# Editing a nanobody against a lipocalin-like domain-containing protein

Target, a lipocalin-like domain-containing protein from Gammaproteobacteria: MSEKIDDFRFVHVSNTYSQNAEGQLVSQVNMKSETDMAVYGEVWSTLTFLQNYETPDAESGEVSFAGEAFHSDGTKTIGFQKGTWKKAGNHVWELEMVGKDSREGDLKTVSRISLETLIWEGSVFRL

Starting nanobody, numbered sequentially along the chain: QVQLQESGGGLVQAGGSLRLSCAASGSISSGNIVGWYRQAPGKQREFVAISIGSITLYAGSVKGRFTISRDNAKNTVYLQMNSLEPEDTAVYYCNVIRSFKEYWGQGTQVTVSA

The two are predicted to dock like this:
Amino acid sequence: MSEKIDDFRFVHVSNTYSQNAEGQLVSQVNMKSETDMAVYGEVWSTLTFLQNYETPDAESGEVSFAGEAFHSDGTKTIGFQKGTWKKAGNHVWELEMVGKDSREGDLKTVSRISLETLIWEGSVFRL
Amino acid sequence: QVQLQESGGGLVQAGGSLRLSCAASGSISSGNIVGWYRQAPGKQREFVAISIGSITLYAGSVKGRFTISRDNAKNTVYLQMNSLEPEDTAVYYCNVIRSFKEYWGQGTQVTVSA
């Protein structure tokens, strides 16, 4: 089993929408930690989803993460991840991502986000 | 449930090449994280290569020499290992994440002689 670094539960803050040069819908979903994470403390982040105009009901697509963790000692961590989303229910999506952060190094995450609850939750594992 | 079976390991001289295969018993998609890890005697397991969607990620020690690929129609993941060095000697494990569960193969031994 891969070593688990932390579990997380993020609450929704806001969304921003745009269209990129390839004509895809760019959905930026801003999320923050509901309560401080054990390893990361308070986290503010953006999930970016890319969706094709021609296939609004696609079963899967690309997602990325960019985020910033604020630790109680005043230090910060910056992280980036990329991966995939897939449908897992009525406006529920499962995400799988790989990436890194400036504190823990290389990592992978598995998570779920729901429009019904406005919660993004999952687990962070060391690579 | 997914079962993983590695093959293609063996003994090879330094500078040589091997191709590892990992057959999965269940469906895997391009959106699932798949990867190769390795563990040398007395060392912790370390990641070697990871693939998800269009993204590939390599450990620094193997970048430029190893290539991960997959054939999703065959539910198979590959690791092409070129320019092998004695330090690459290890048991190589296939790894798949699917539906919030992590699956590991039993491993295949790669031994690189000087």

All structures and binding outcomes here came from computational prediction, and none was measured.

## 1. I33R, I55Q and E102Y

This mutant was predicted to be a far weaker binder than the starting design, the first incumbent. Originally, Ile33 in CDR1 lay against target Glu96 and Val98, Ile55 in CDR2 against target Lys82, and Glu102 in CDR3 formed a salt bridge with target Lys108. The mutant could not be placed reliably, and no single edit could be blamed.

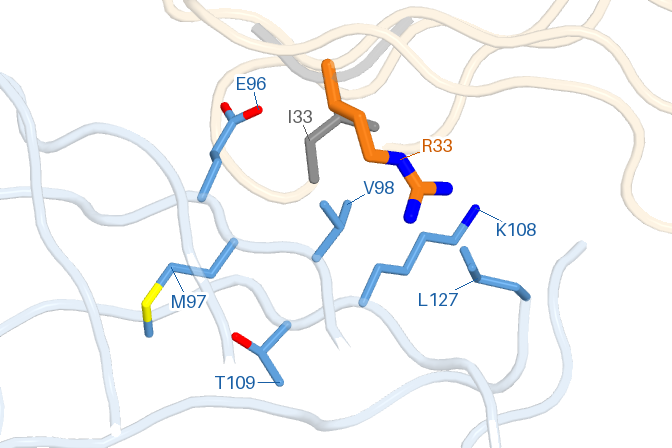
I33R overlaid on the incumbent's pose near target Glu96, Val98 and Lys108, with the old side chain gray, the new one orange and target residues blue. Each close-up shows one of several predicted models, with close polar atoms joined by dashes; a bond that most other predictions lack is treated as absent in the text.

## 2. I97Y

With I97Y, the predicted interaction was undermined. Ile97 in CDR3 had rested against target Lys108 and Val110, whereas tyrosine kept only Val110. Binder Ile33 gained contact with Lys108, but hydrogen bonds from binder Asn32 to target Glu96 and binder Tyr37 to Lys108 disappeared. The hydroxyl-bearing ring may have unsettled its neighbors.

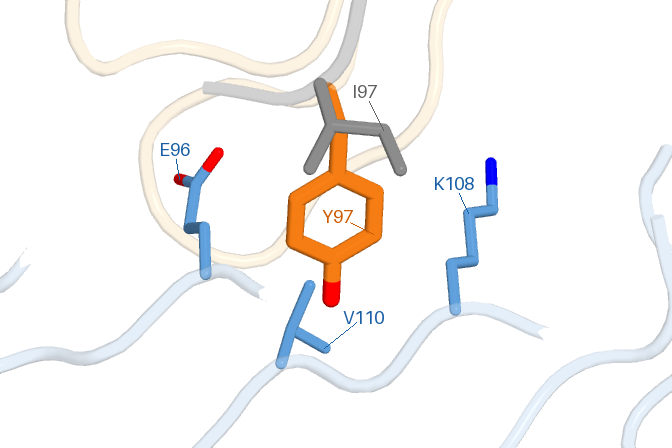
I97Y beside target Glu96, Lys108 and Val110.

## 3. G53R

Given G53R, the mutant was expected to fall far short of the incumbent in binding. Gly53 in CDR2 had only grazed target Thr84, and arginine left no dependable pose. Perhaps a long side chain had no room, or the loop needed glycine's backbone freedom.

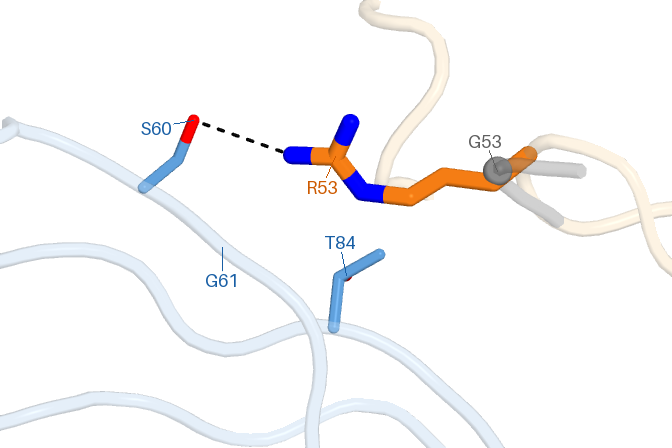
G53R near target Ser60, Gly61 and Thr84.

## 4. F100Y

The F100Y mutant was modelled as a weaker binder than the incumbent. Phe100 in CDR3 had lain across target Glu94, Val110, Ser111 and Arg112, while tyrosine retained only Val110 and Ser111. Charged residues also offer nonpolar surface along their carbon chains, and the added hydroxyl probably spoiled the ring's fit against it.

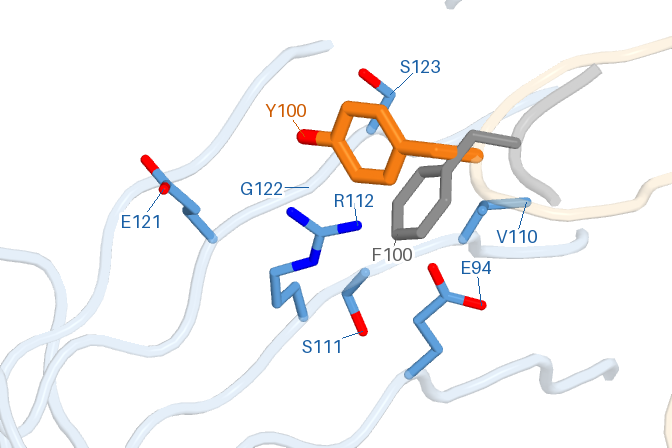
F100Y with target Glu94, Val110, Ser111 and Arg112.

## 5. G31F, G53A and F100Y

Together, these edits undermined the computed interaction. Phe31 in CDR1 kept glycine's backbone hydrogen bond to target Thr84 and added packing with Ser60, Gly61 and Thr84. Binder Ala53 remained peripheral. This time, binder Tyr100 kept target Glu94 and hydrogen-bonded to the backbone of Ser111 and Arg112. These richer contacts did not explain the decline, although F100Y had already fared worse alone.

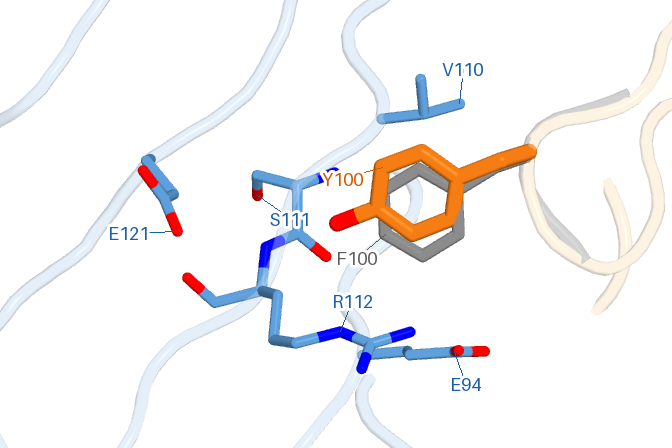
F100Y in the combined mutant, near target Glu94, Val110, Ser111 and Arg112.

## 6. R98K

Given R98K, the mutant was expected to roughly equal the incumbent in binding. Both arginine and lysine at this CDR3 position merely brushed target Glu96, so swapping one positive side chain for another presumably mattered little. The incumbent kept Arg98.

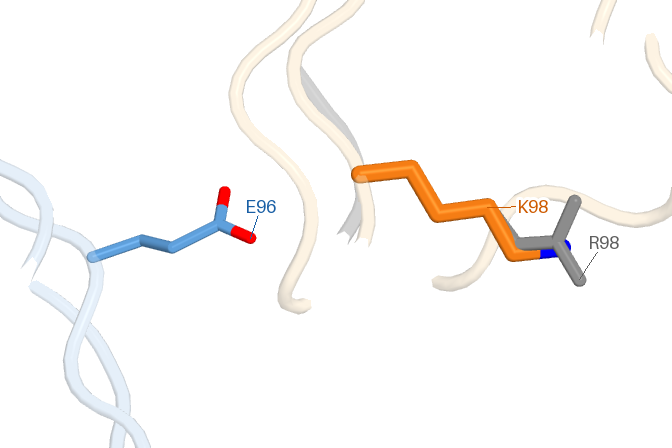
R98K near target Glu96.

## 7. I55F and F100N

Set against the incumbent, this mutant was a weaker predicted binder. Binder Phe55 reached beyond isoleucine's partner, target Lys82, to Glu62 and Gly83. Binder Asn100, however, kept only target Val110 from the patch phenylalanine had covered. A small polar residue plausibly left that surface poorly filled, though the edits were not separated.

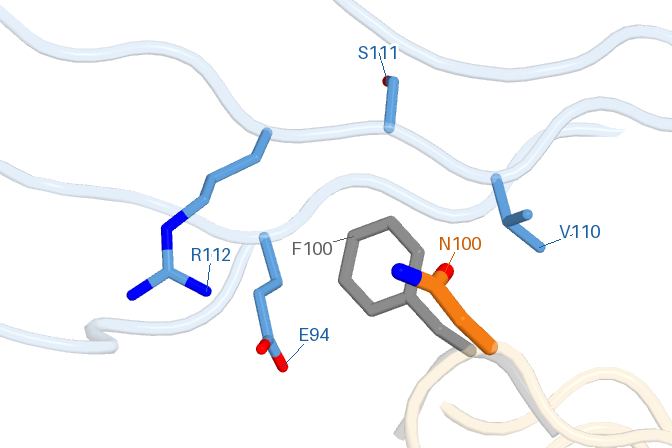
F100N beside target Glu94, Val110, Ser111 and Arg112.

## 8. F100K and E102S

With these CDR3 edits, the predicted interaction was severely undermined. No reliable complex emerged. Lysine replaced the ring beside target Val110 and Arg112 with a positive charge that Arg112 might repel, while serine removed the negative charge paired with target Lys108. Either could have contributed.

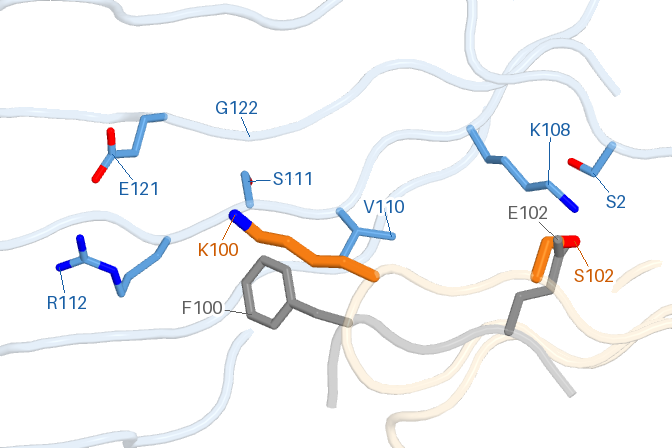
F100K and E102S near target Ser2, Lys108, Val110 and Arg112.

## 9. N32S and N95Y

This mutant was expected to bind about as well as the incumbent. Ser32 in CDR1 lost asparagine's hydrogen bond to target Glu96, whereas Tyr95 in CDR3 preserved asparagine's bond to target Lys108. Binder Ile97 traded contact with Lys108 for Glu96. The lost bond was apparently dispensable or compensated for, and neither edit was retained.

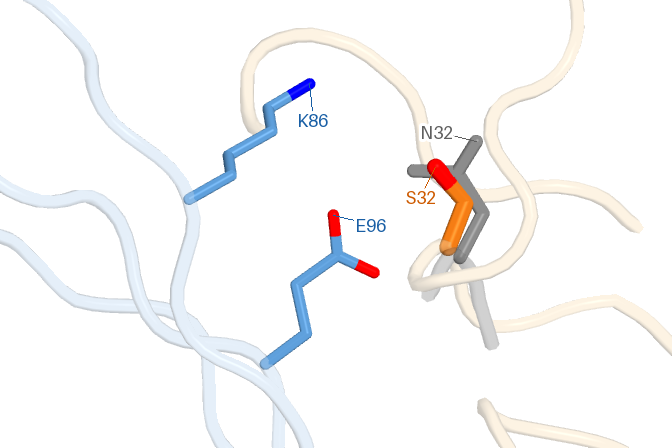
N32S near target Lys86 and Glu96.

## 10. I55A

The I55A mutant was predicted to bind far more weakly than the incumbent. Binder Ile55 had leaned on target Lys82, and alanine yielded no trustworthy pose. Because this edit came alone, it suggested that position 55 needed more nonpolar bulk than a methyl group, probably to cover the lysine's carbon chain.

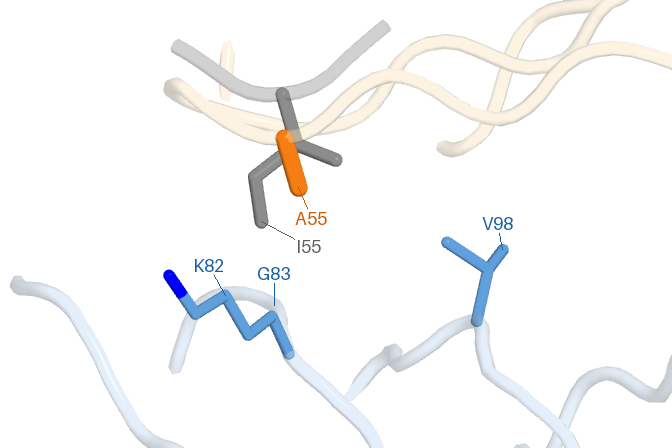
I55A beside target Lys82, Gly83 and Val98.

## 11. G53P, I97L and S99Y

These edits badly undermined the modelled interaction. Proline constrained CDR2 near target Thr84, leucine reshaped the side chain that had met target Lys108 and Val110, and tyrosine enlarged a CDR3 residue that had scarcely reached target Glu96. Without a credible pose, the cause remained unresolved.

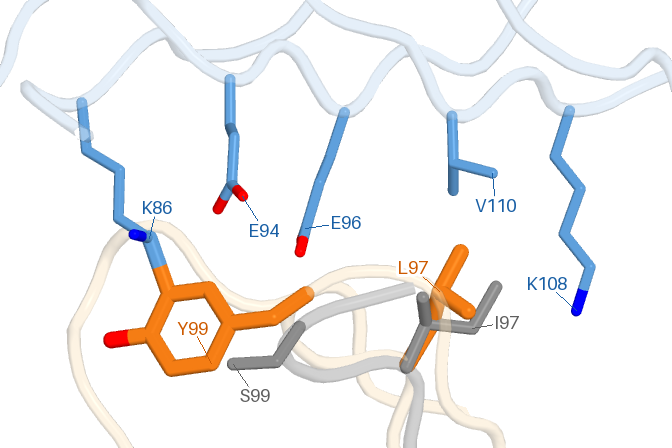
S99Y and I97L near target Glu94, Glu96, Lys108 and Val110.

## 12. E102Q

Given E102Q, the mutant was expected to fall short of the incumbent in binding. Binder Gln102 kept glutamate's hydrogen bonds to target Ser2 but lost its packing there, while framework Trp104 gained contact with Ser2. The salt bridge to target Lys108 became a neutral hydrogen bond. Since the two side chains have similar shapes, the missing charge was the likely cost.

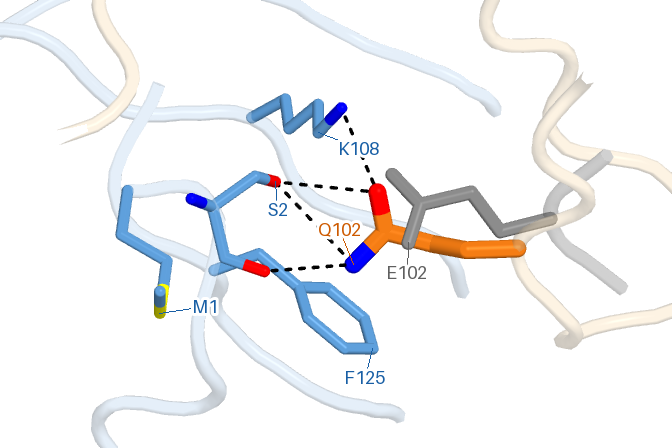
E102Q with target Met1, Ser2 and Lys108.

## 13. I33R, I50L and F100W

Compared with the incumbent, this mutant was a much weaker predicted binder. Arginine again replaced the binder isoleucine beside target Glu96 and Val98, leucine altered the CDR2 contact with target Leu127, and tryptophan enlarged the ring beside target Val110. Crowding was possible, but no dependable pose showed which edit mattered.

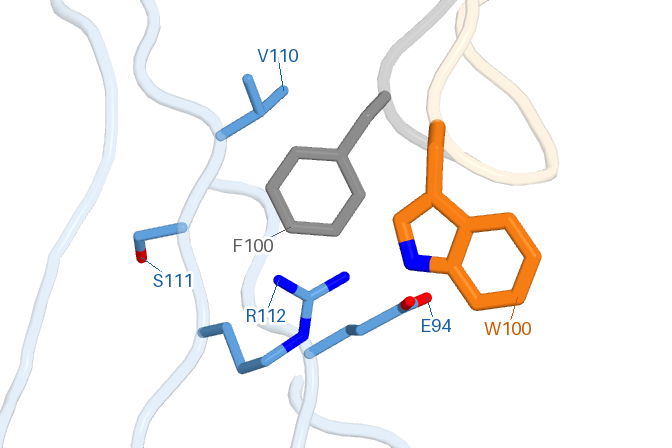
F100W overlaid on the incumbent's pose near target Glu94, Val110, Ser111 and Arg112.

## 14. I52V

With I52V, the predicted interaction was reinforced. Valine in CDR2 kept isoleucine's contacts with target Gly83, Thr84 and Val98, dropping Glu96 in this model, while binder Ile50 newly reached Val98. Removing one carbon while keeping the branched shape may have let the loop settle more snugly against the target's strands. This mutant became the incumbent.

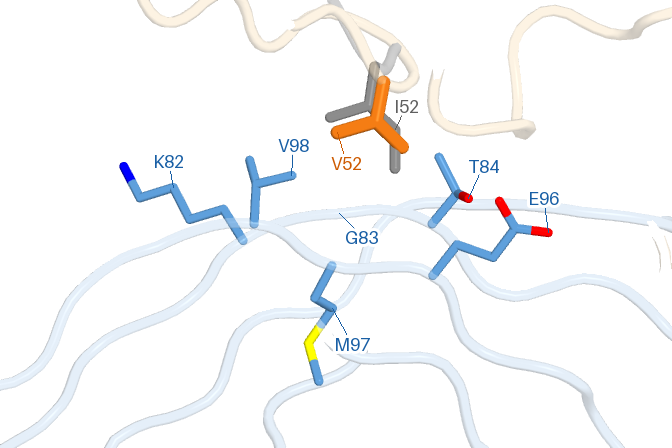
I52V among target Gly83, Thr84, Glu96 and Val98.

## 15. G31A and L57K

Given these edits, the mutant was expected to surpass the incumbent in binding. Binder Ala31 preserved the backbone hydrogen bond to target Thr84 and added packing against Thr84 and Lys86. In CDR2, Leu57 had hardly touched target Gly99, but lysine reached Leu127 and formed a salt bridge with Asp106, which framework Phe47 no longer contacted. Either the added methyl or the complementary charge could have helped, and both were carried forward.

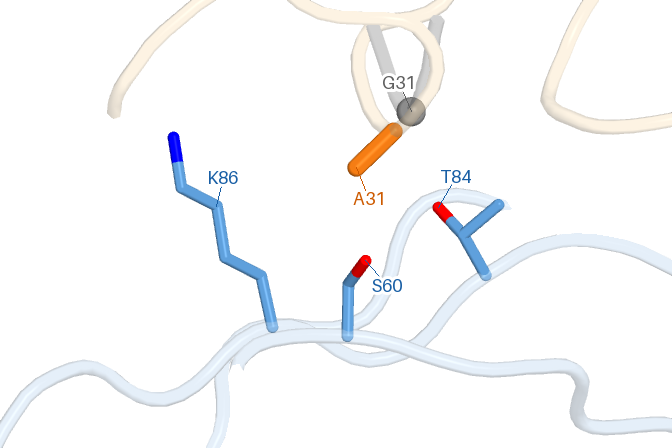
G31A beside target Ser60, Thr84 and Lys86.

## 16. I55V, I97F and F100L

This mutant was predicted to be a stronger binder than the incumbent. Binder Val55 still met target Lys82, and binder Leu100 covered the same patch as phenylalanine had. Binder Phe97 retained target Lys108 and Val110 and added Phe125. Elsewhere, binder Ile50 gained target Lys108, while binder Ile33 lost target Val98.

Unlike tyrosine at 97, phenylalanine extended the nonpolar contact without bringing a hydroxyl. That offered a plausible explanation, but credit belonged to the whole set, which entered the incumbent together.

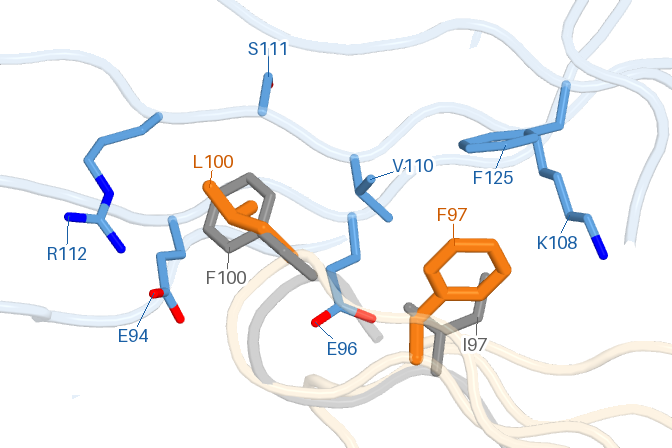
F100L and I97F with target Glu94, Lys108, Val110, Arg112 and Phe125.

## 17. S30K, V52L and F97L

With these edits, the computed interaction was greatly undermined. Lys30 in CDR1, like serine, only skimmed target Thr84. In the incumbent, binder Val52 touched target Gly83, Thr84, Glu96 and Val98; leucine exchanged Val98 for Met97. Binder Leu97 lost target Phe125, and binder Ile50 shifted from target Lys108 to Leu127. Poorer nonpolar fit at 52, 97 or both was a reasonable inference, and the incumbent stood.

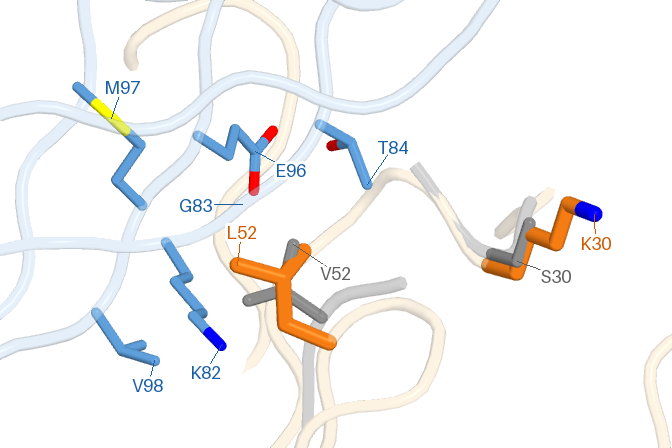
V52L and S30K with target Gly83, Thr84, Glu96, Met97 and Val98.

## The final design

Mutant 16 was the best overall, with a confidently modelled interface and far better predicted binding than the start. It carried G31A, I52V, I55V, L57K, I97F and F100L.

Final sequence: QVQLQESGGGLVQAGGSLRLSCAASGSISSANIVGWYRQAPGKQREFVAISVGSVTKYAGSVKGRFTISRDNAKNTVYLQMNSLEPEDTAVYYCNVFRSLKEYWGQGTQVTVSA

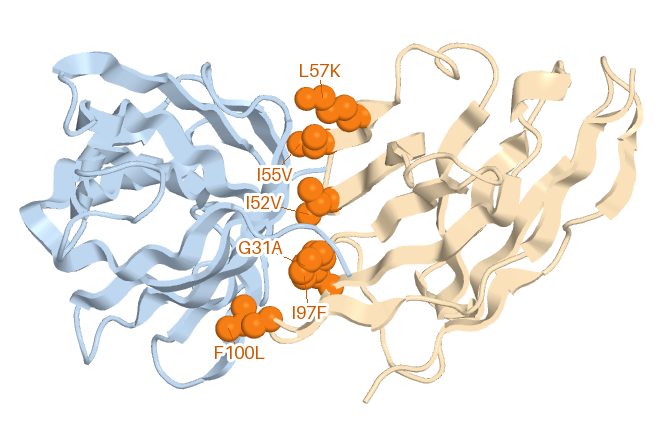
The whole final complex, with the target pale blue, the binder pale orange and side chains differing from the start as orange spheres.

## What this target wants from a binder

The predictions favored well-fitted nonpolar side chains across the target's strands. Valine at binder position 52 suited target Gly83, Thr84 and Val98, and was the only improvement isolated by a single edit. Valine or isoleucine at 55 covered target Lys82. In the best combination, phenylalanine at 97 reached target Lys108, Val110 and Phe125, while leucine at 100 covered Glu94, Val110, Ser111 and Arg112.

Around that packing, the models favored complementary charges: binder Glu102 opposite target Lys108 and, with less direct evidence, binder Lys57 opposite target Asp106. Binder Tyr37 and Asn95 also hydrogen-bonded to Lys108, while the backbones of binder Ala31 and Ile33 held target Thr84 and Glu96, respectively.

Single edits argued against tyrosine at binder position 97 or 100, alanine at 55, arginine at 53 and loss of charge at 102. Arginine at 33, leucine at 52 or 97, and other replacements for Gly53 appeared only in poorer combinations, so they warrant more tentative caution. Overall, the predictions favored close fit and matched charge over simply adding bulk or contacts.